# A nanobody against a DUF732 domain

The surface this nanobody covers belongs to a DUF732 domain-containing protein from Geodermatophilaceae. It is built mostly from helices, where acidic side chains lie among leucine, alanine and tyrosine, and it is bordered by a valine- and proline-rich loop. Every structure and every change in binding described here is a computed prediction, and nothing has been measured.

Target: MAACGGEADEEAVQTAPAAEPAEPTEPYDVYLEEMDSAGLTPEVKPDEAVSVAGNTCDNTLPEMREFLTTMQTLYTGTEYDHFLEGRAYFIDAYCPNIRVVYDAATEAVAGVIVPPAGS

Starting nanobody: QVQLQESGGGLVQAGDSLRLSCAASGRTSRIYAMGWFRQAPGKEREFVAGIIWSSGITHYADFVKGRFTISRDNVKNTVYLQMNSLKPEDTAVYYCAARIFAASLARPETYRYWGQGTQVTVSS

Modelled complex:
Amino acid sequence: MAACGGEADEEAVQTAPAAEPAEPTEPYDVYLEEMDSAGLTPEVKPDEAVSVAGNTCDNTLPEMREFLTTMQTLYTGTEYDHFLEGRAYFIDAYCPNIRVVYDAATEAVAGVIVPPAGS
Amino acid sequence: QVQLQESGGGLVQAGDSLRLSCAASGRTSRIYAMGWFRQAPGKEREFVAGIIWSSGITHYADFVKGRFTISRDNVKNTVYLQMNSLKPEDTAVYYCAARIFAASLARPETYRYWGQGTQVTVSS
């Protein structure tokens, strides 16, 4: 009795479908996990999150700059740094596509010392 | 979480060059900027160079005076520090750091993630 067919079939799907979710599924829980990992206190309360996201995720660059300027009057020094970091985590959780607008606005408002580009 | 690992330190003679590397892994898409700091024995940690990840804009401490260049490789999620014309006073442990929001590149308290450090020793 001889050879068997070679069903080199890799049998079952091995790593395939992992679908998810190895991490929290709700955006607010993702935000909380990041804040906790960073040792920061969340500044957006659970019952405010949808409203804050709705306002933030549609912001244009000028609107975001105006918001950050206003928040700069409310926070100083390290508090403002913590606010900026926490809001970055919130945006990453709720609308990561806006992160580029947020970073640009923060550069304009928070006084990032940008060397003259080889300009 | 972001993990940073430096490499490339060593012992060299004055006038030599070294290139340090810092590989970032983990949730690296959130990184806004990376920087190099150094600490010599008995001294406080001081800023050396920083780079904004997306734009490539750089900033250098005054003592660098054109001798060091920071650069990045977006594919490898790695930042480099090319150090030329090394002097004995450049002897220190060099640390890579990363942060997730815009702020002055020279402020160490704004960097959330830090590597373990790599020793650079420059003998005369």

Residues are numbered sequentially along each chain, without an antibody numbering scheme. Replacements are always in the binder, and each trial is compared with the incumbent, the best design up to that point.

## CDR1 and CDR3 against the helices

The first trial, Arg30His + Ile100Leu, is predicted to be deleterious. In the starting design, Arg30 of CDR1 forms a salt bridge with target Glu34, and Ile100 of CDR3 rests on target Tyr89. Histidine is shorter than arginine and mostly uncharged, while leucine branches farther from the backbone than isoleucine. Either could disturb the fit, but the variant has no reliable pose to inspect.

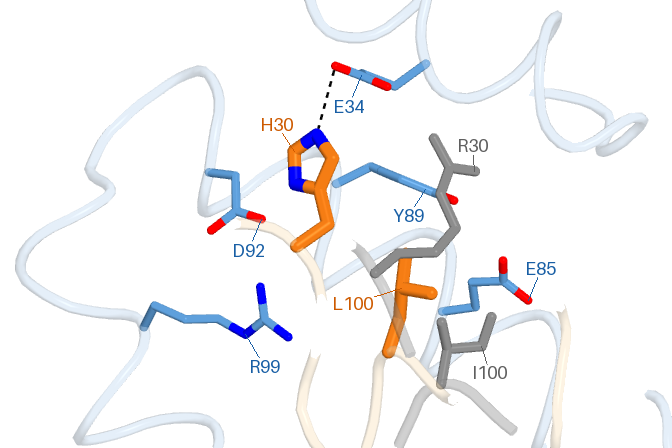
Arg30His + Ile100Leu near target Glu34, Tyr89 and Arg99, with old side chains in gray, new ones in orange and target residues in blue. These views use one predicted model apiece and draw its polar contacts as dashes; a bond that most other predictions lack is treated as absent in the text.

Arg27Asn + Arg112Pro brings a large predicted loss. Arg27 in CDR1 pairs with target Glu23 and Glu34. Arg112 in CDR3 pairs with target Glu85, lies against Ala38 and hydrogen-bonds to that alanine's backbone. The variant cannot be placed with confidence, plausibly because it gives up positive charges facing an acidic surface, and proline may also distort the loop.

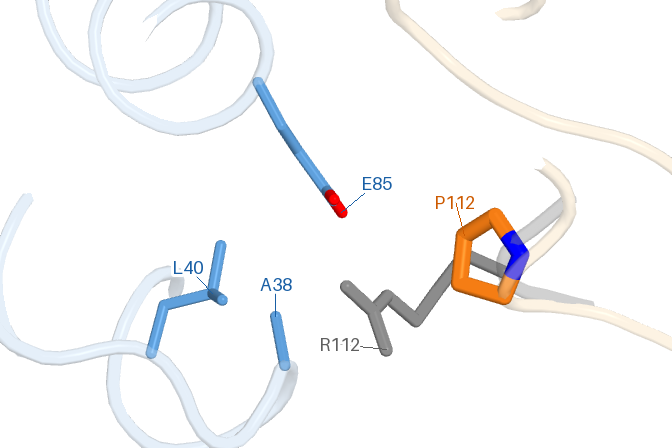
Arg112Pro overlaid on the incumbent's pose, near target Ala38, Leu40 and Glu85.

Arg30Tyr + Tyr32His is predicted to be neutral, so the incumbent stays. Tyr30 loses the salt bridge but packs against target Glu34, Tyr89 and Asp92, keeping the backbone hydrogen bond to target Arg99. His32, also in CDR1, reproduces the tyrosine's packing on target Asp103 and Glu107 and its hydrogen bond to the latter. The added packing may offset the missing charge.

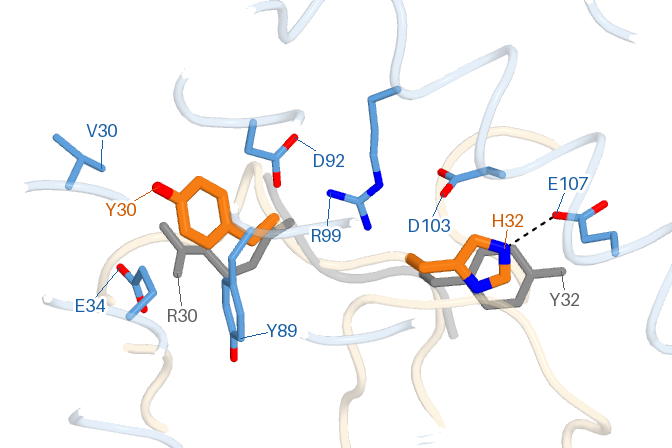
Arg30Tyr + Tyr32His with target Glu34, Tyr89, Asp92, Asp103 and Glu107.

Ala102Glu + Arg112Val is expected to be a much weaker binder. Ala102 in CDR3 sits against target Thr106 and Glu107, where a glutamate would bring both bulk and like charge. Valine cannot reproduce the salt bridge of Arg112. With no dependable model of the complex, both remain possible causes.

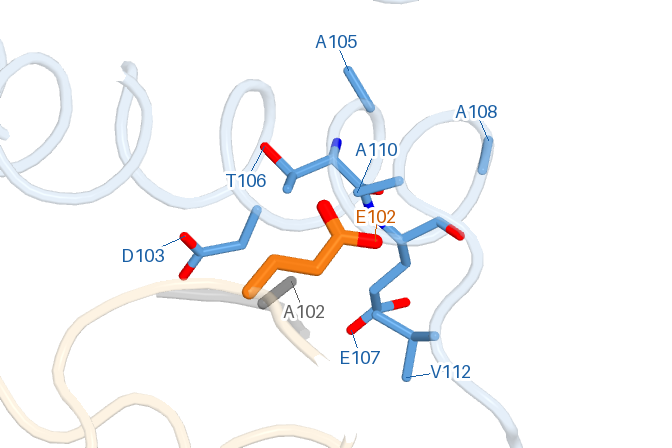
Ala102Glu overlaid on the incumbent's pose, among target Asp103, Thr106 and Glu107.

## The Phe101 patch and the bordering loop

Phe101Leu + Ser104Asp, both in CDR3, is a poorer predicted binder. Phe101 lies across target Asp81, Leu84 and Glu85, whereas Ser104 only grazes target Val112 and Ile113. The new pose is uncertain. Leucine offers less flat surface than the ring, and aspartate would put a charge beside nonpolar residues.

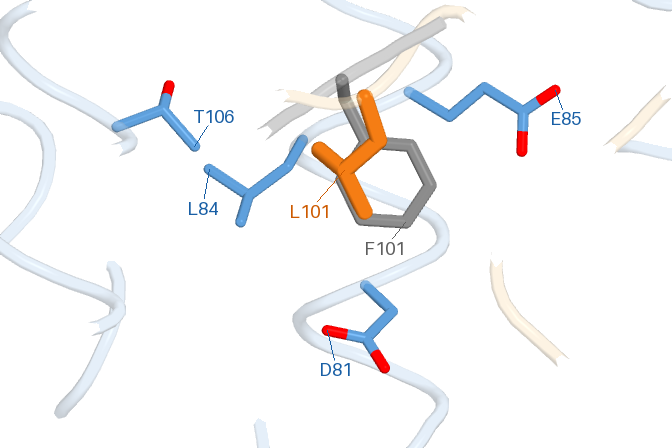
Phe101Leu beside target Asp81, Leu84, Glu85 and Thr106.

For Arg30Tyr + Phe101Leu, the predicted effect is strongly negative, and again no convincing pose emerges. Tyr30 was tolerated alongside His32, while Leu101 has now appeared in two losses. Suspicion therefore falls on removing the ring from the Leu84 patch of the target, although no trial tests that change alone.

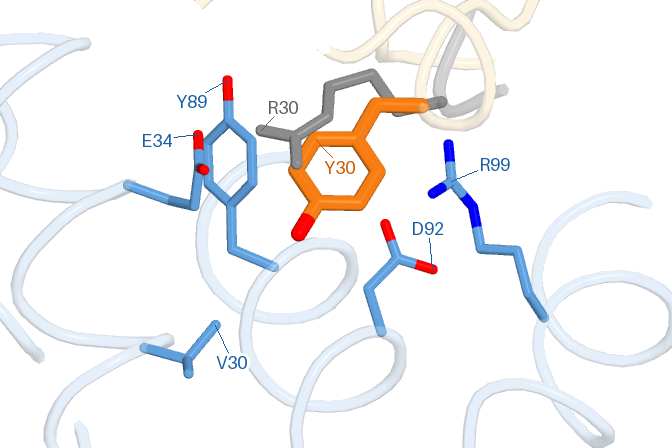
Arg30Tyr near target Glu34, Tyr89, Asp92 and Arg99.

Ile52Tyr + Thr110Ile is predicted to be highly deleterious. Ile52 in CDR2 has only glancing contact with target Glu107 and Val112, as does Thr110 in CDR3 with target Asp81. These slight contacts do not explain why the binding mode becomes unresolved, though larger side chains might crowd the binder's own loops.

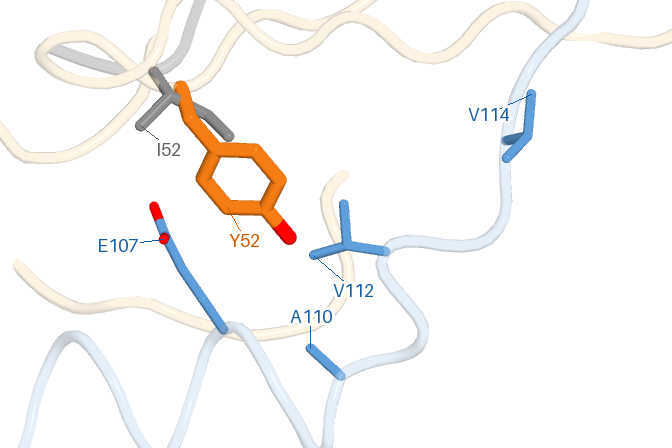
Ile52Tyr near target Glu107, Ala110, Val112 and Val114.

Ile100Val + Ser104Tyr yields a large predicted gain and becomes the incumbent. Val100 preserves the packing on target Tyr89 and the backbone hydrogen bond to target Arg99. Tyr104 reaches much farther than serine, lying along target Ile113, Val114, Pro115 and Pro116, while its backbone hydrogen-bonds to that of target Gly111. Binder Tyr32 and Ile52 also settle against target Val112. An aromatic ring suits this nonpolar loop and is the likelier source of the gain, but the valine may contribute.

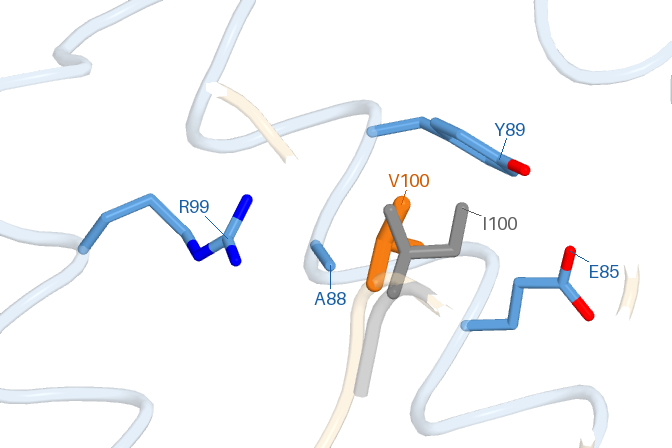
Ile100Val with target Glu85, Ala88, Tyr89 and Arg99.

## Charged and polar contacts

Tyr32Lys + Arg112Val is a far poorer predicted binder, with no trustworthy pose. Lysine might seem suited to target Asp103 and Glu107, but it lacks the ring that packs on them and on target Val112. Binder Arg112 again surrenders its hold on target Ala38 and Glu85. Every variant lacking this arginine has lost heavily, always with a second replacement present.

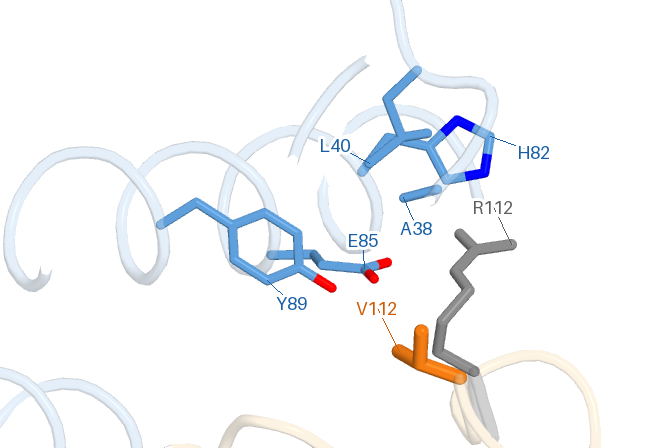
Arg112Val overlaid on the incumbent's pose, near target Ala38, Leu40, Glu85 and Tyr89.

Arg27Lys + Arg30Glu is predicted to be beneficial and is carried forward. Lys27 keeps the salt bridge to target Glu34 but not the one Arg27 makes with Glu33 in the incumbent. Glu30 gives up bridges to target Glu34 and Asp92, packs on Tyr89 and retains the backbone bond to target Arg99. It also sits near the like charge of Glu34, which Lys27 may temper. The contacts do not readily explain the gain, and a tally of salt bridges would have pointed the other way.

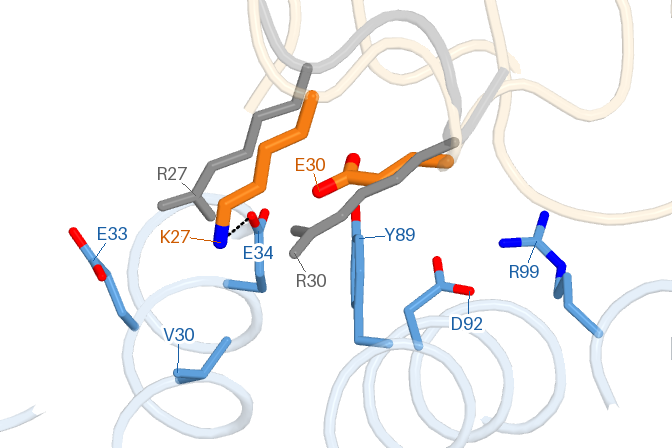
Arg27Lys + Arg30Glu with target Glu33, Glu34, Tyr89, Asp92 and Arg99.

Tyr32His + Ala102Thr produces a large predicted loss and leaves the pose in doubt. Histidine reproduced the contacts of Tyr32 in an earlier background, which makes the threonine the stronger suspect. Position 102 lies directly against target Thr106 and Glu107 and may have little room for more than a methyl group.

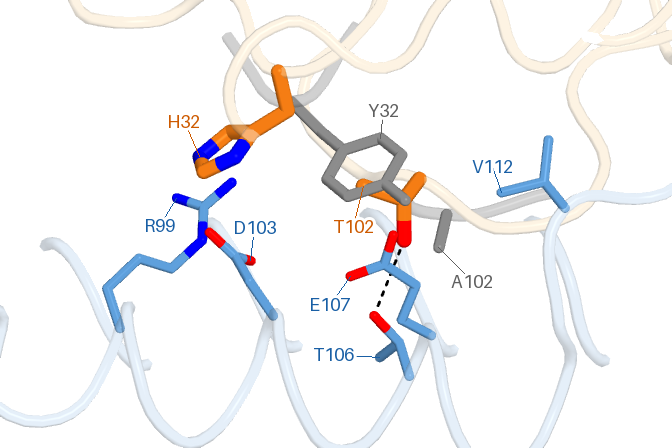
Tyr32His + Ala102Thr near target Asp103, Thr106, Glu107 and Val112.

Glu30Arg + Arg107Asn is expected to be a weaker binder. The restored Arg30 regains its salt bridge to target Glu34 but leaves Tyr89, and binder Gln1 loses a backbone hydrogen bond to Glu34. In CDR3, Arg107 only brushes target Pro116 in this comparison, and Asn107 only brushes Asp81. The arginine pairs with Asp81 in other models, so its charge may matter. Restoring the bridge at position 30 is not enough to carry this pair.

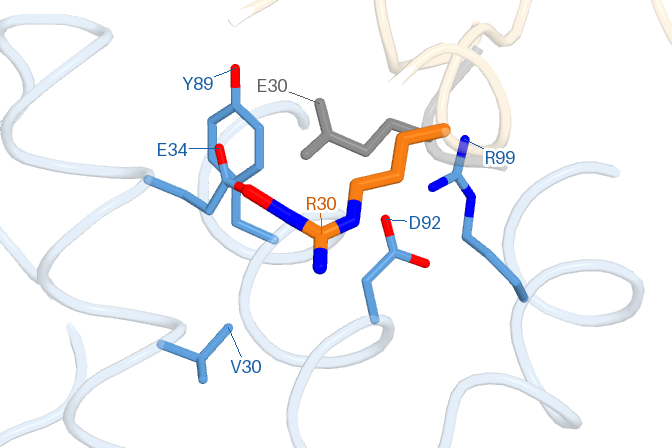
Glu30Arg near target Glu34, Tyr89, Asp92 and Arg99.

## The center of CDR3 and its neighbors

The predicted effect of Val100Gln + Phe101His is strongly negative. Val100 packs on target Glu85 and Tyr89, next to Phe101 on Asp81, Leu84 and Glu85. Both replacements are more polar, and the complex can no longer be modelled reliably. The binder probably uses the carbon-rich parts of these target side chains, despite the charges at some of their tips.

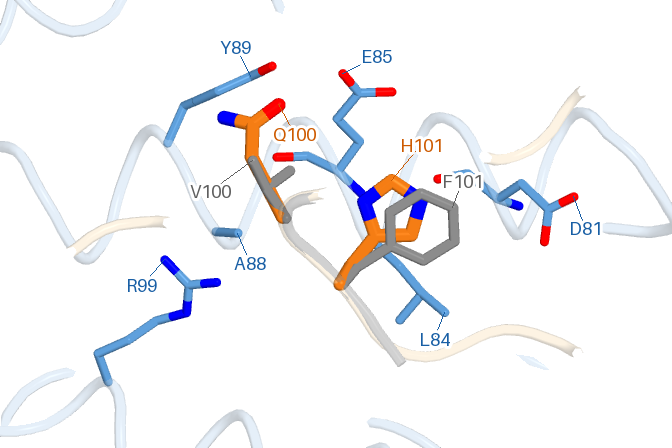
Val100Gln + Phe101His overlaid on the incumbent's pose, against target Asp81, Leu84, Glu85 and Tyr89.

Val100Asn + Ala103Tyr is also predicted to be highly deleterious, and its placement is uncertain. Asparagine puts a polar amide where valine meets target Tyr89. Binder Ala103 makes only light contact with target Gly111 and Val112, but that need not mean there is space for a tyrosine.

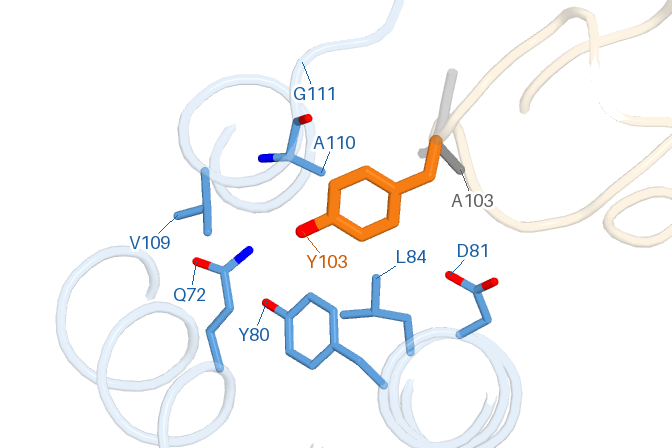
Ala103Tyr overlaid on the incumbent's pose, near target Tyr80, Asp81, Leu84 and Ala110.

Ile57Thr + Arg99Lys gives a predicted gain, and this variant takes over as incumbent. Ile57 in CDR2 packs on target Ile113, whereas Thr57 has no persistent contact with the target. Neither arginine nor lysine at binder position 99, in CDR3, touches it steadily. The contacts offer no explanation, and an effect on the shape of the binder's loops is only a possibility.

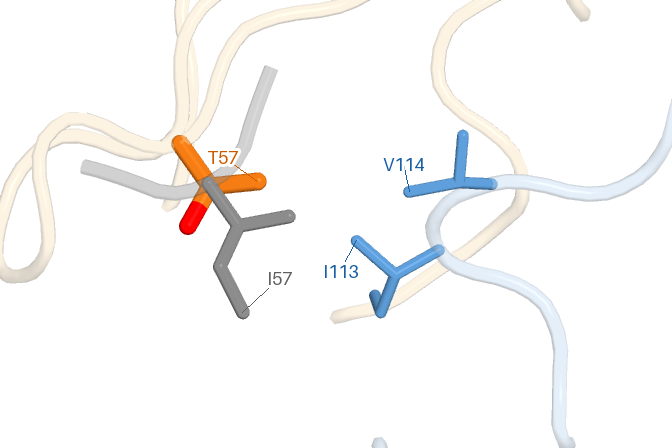
Ile57Thr beside target Ile113 and Val114.

Glu30Leu + Ala103Tyr is expected to be a much weaker binder. Leu30 removes the like-charge pairing with target Glu34 and packs on Tyr89 and Asp92. Tyr103 meets target Tyr80, Asp81, Leu84 and Ala110, while binder Arg107 loses the salt bridge it makes here with Asp81. Since both variants carrying Tyr103 fare badly, the ring may be intruding on a patch that Phe101 and Arg107 already serve.

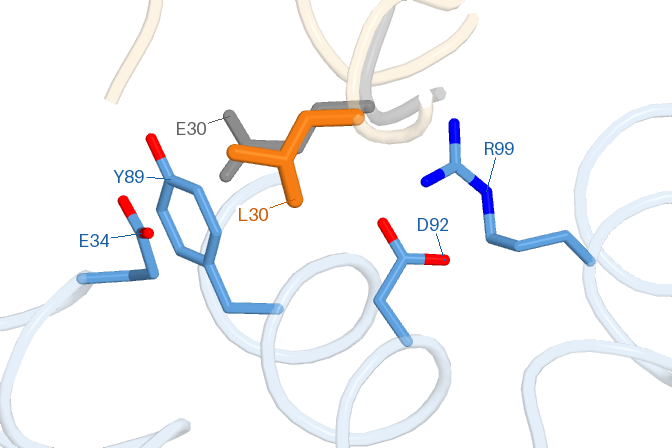
Glu30Leu near target Glu34, Tyr89, Asp92 and Arg99.

Ile52Tyr + Phe101Asn ends in a large predicted loss, without a credible pose. Asparagine is too small and polar to imitate the ring on target Asp81, Leu84 and Glu85. Tyrosine replaces an isoleucine that scarcely reaches target Glu107. Both positions have figured in earlier losses, so the cause cannot be assigned to one.

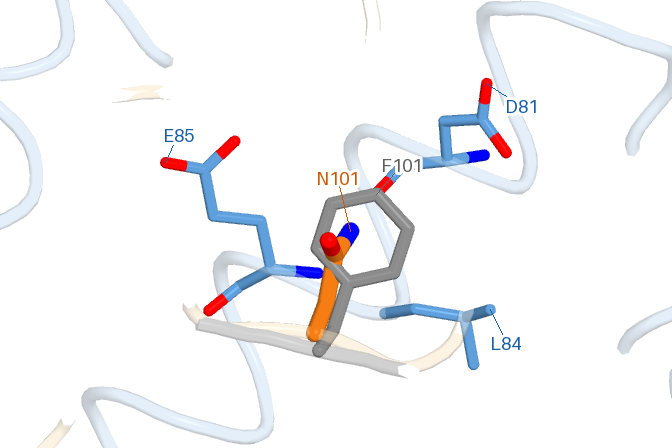
Phe101Asn overlaid on the incumbent's pose, with target Asp81, Leu84 and Glu85.

## The assembled interface

The best design carries Arg27Lys + Arg30Glu + Ile57Thr + Arg99Lys + Ile100Val + Ser104Tyr. It is a far better predicted binder than the starting nanobody, and its interface is modelled with confidence.

Final nanobody: QVQLQESGGGLVQAGDSLRLSCAASGKTSEIYAMGWFRQAPGKEREFVAGIIWSSGTTHYADFVKGRFTISRDNVKNTVYLQMNSLKPEDTAVYYCAAKVFAAYLARPETYRYWGQGTQVTVSS

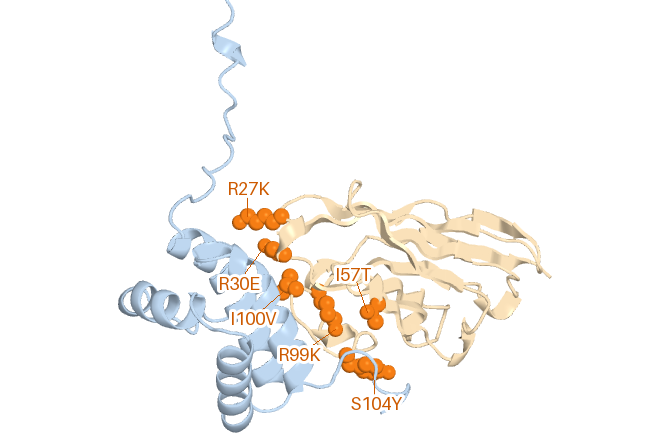
The final complex, with the target in pale blue, the binder in pale orange and side chains that differ from the start as orange spheres.

## What this target wants from a binder

The predictions favor a nonpolar center in CDR3: a compact branched residue such as Val100 on target Tyr89, the ring of Phe101 on the Leu84 patch, and a small Ala102 against target Thr106 and Glu107. They also favor Tyr104 along the proline-rich loop, where packing on target Pro115 persists in the final model.

Around that center, the models favor keeping binder Arg112 for target Ala38 and Glu85, and probably Arg107 for Asp81. CDR1 supplies Lys27 for target Glu34 and, at position 32, a hydrogen-bonding ring for Glu107. Position 30 needs no positive charge, and its backbone bond to target Arg99 survives several different side chains.

The changes to avoid are polar residues at binder positions 100 and 101, loss of the Phe101 ring or Arg112, and added bulk at 52, 102 or 103. Because every trial changes two residues, these preferences are inferred from recurring patterns, and none is established for a single replacement.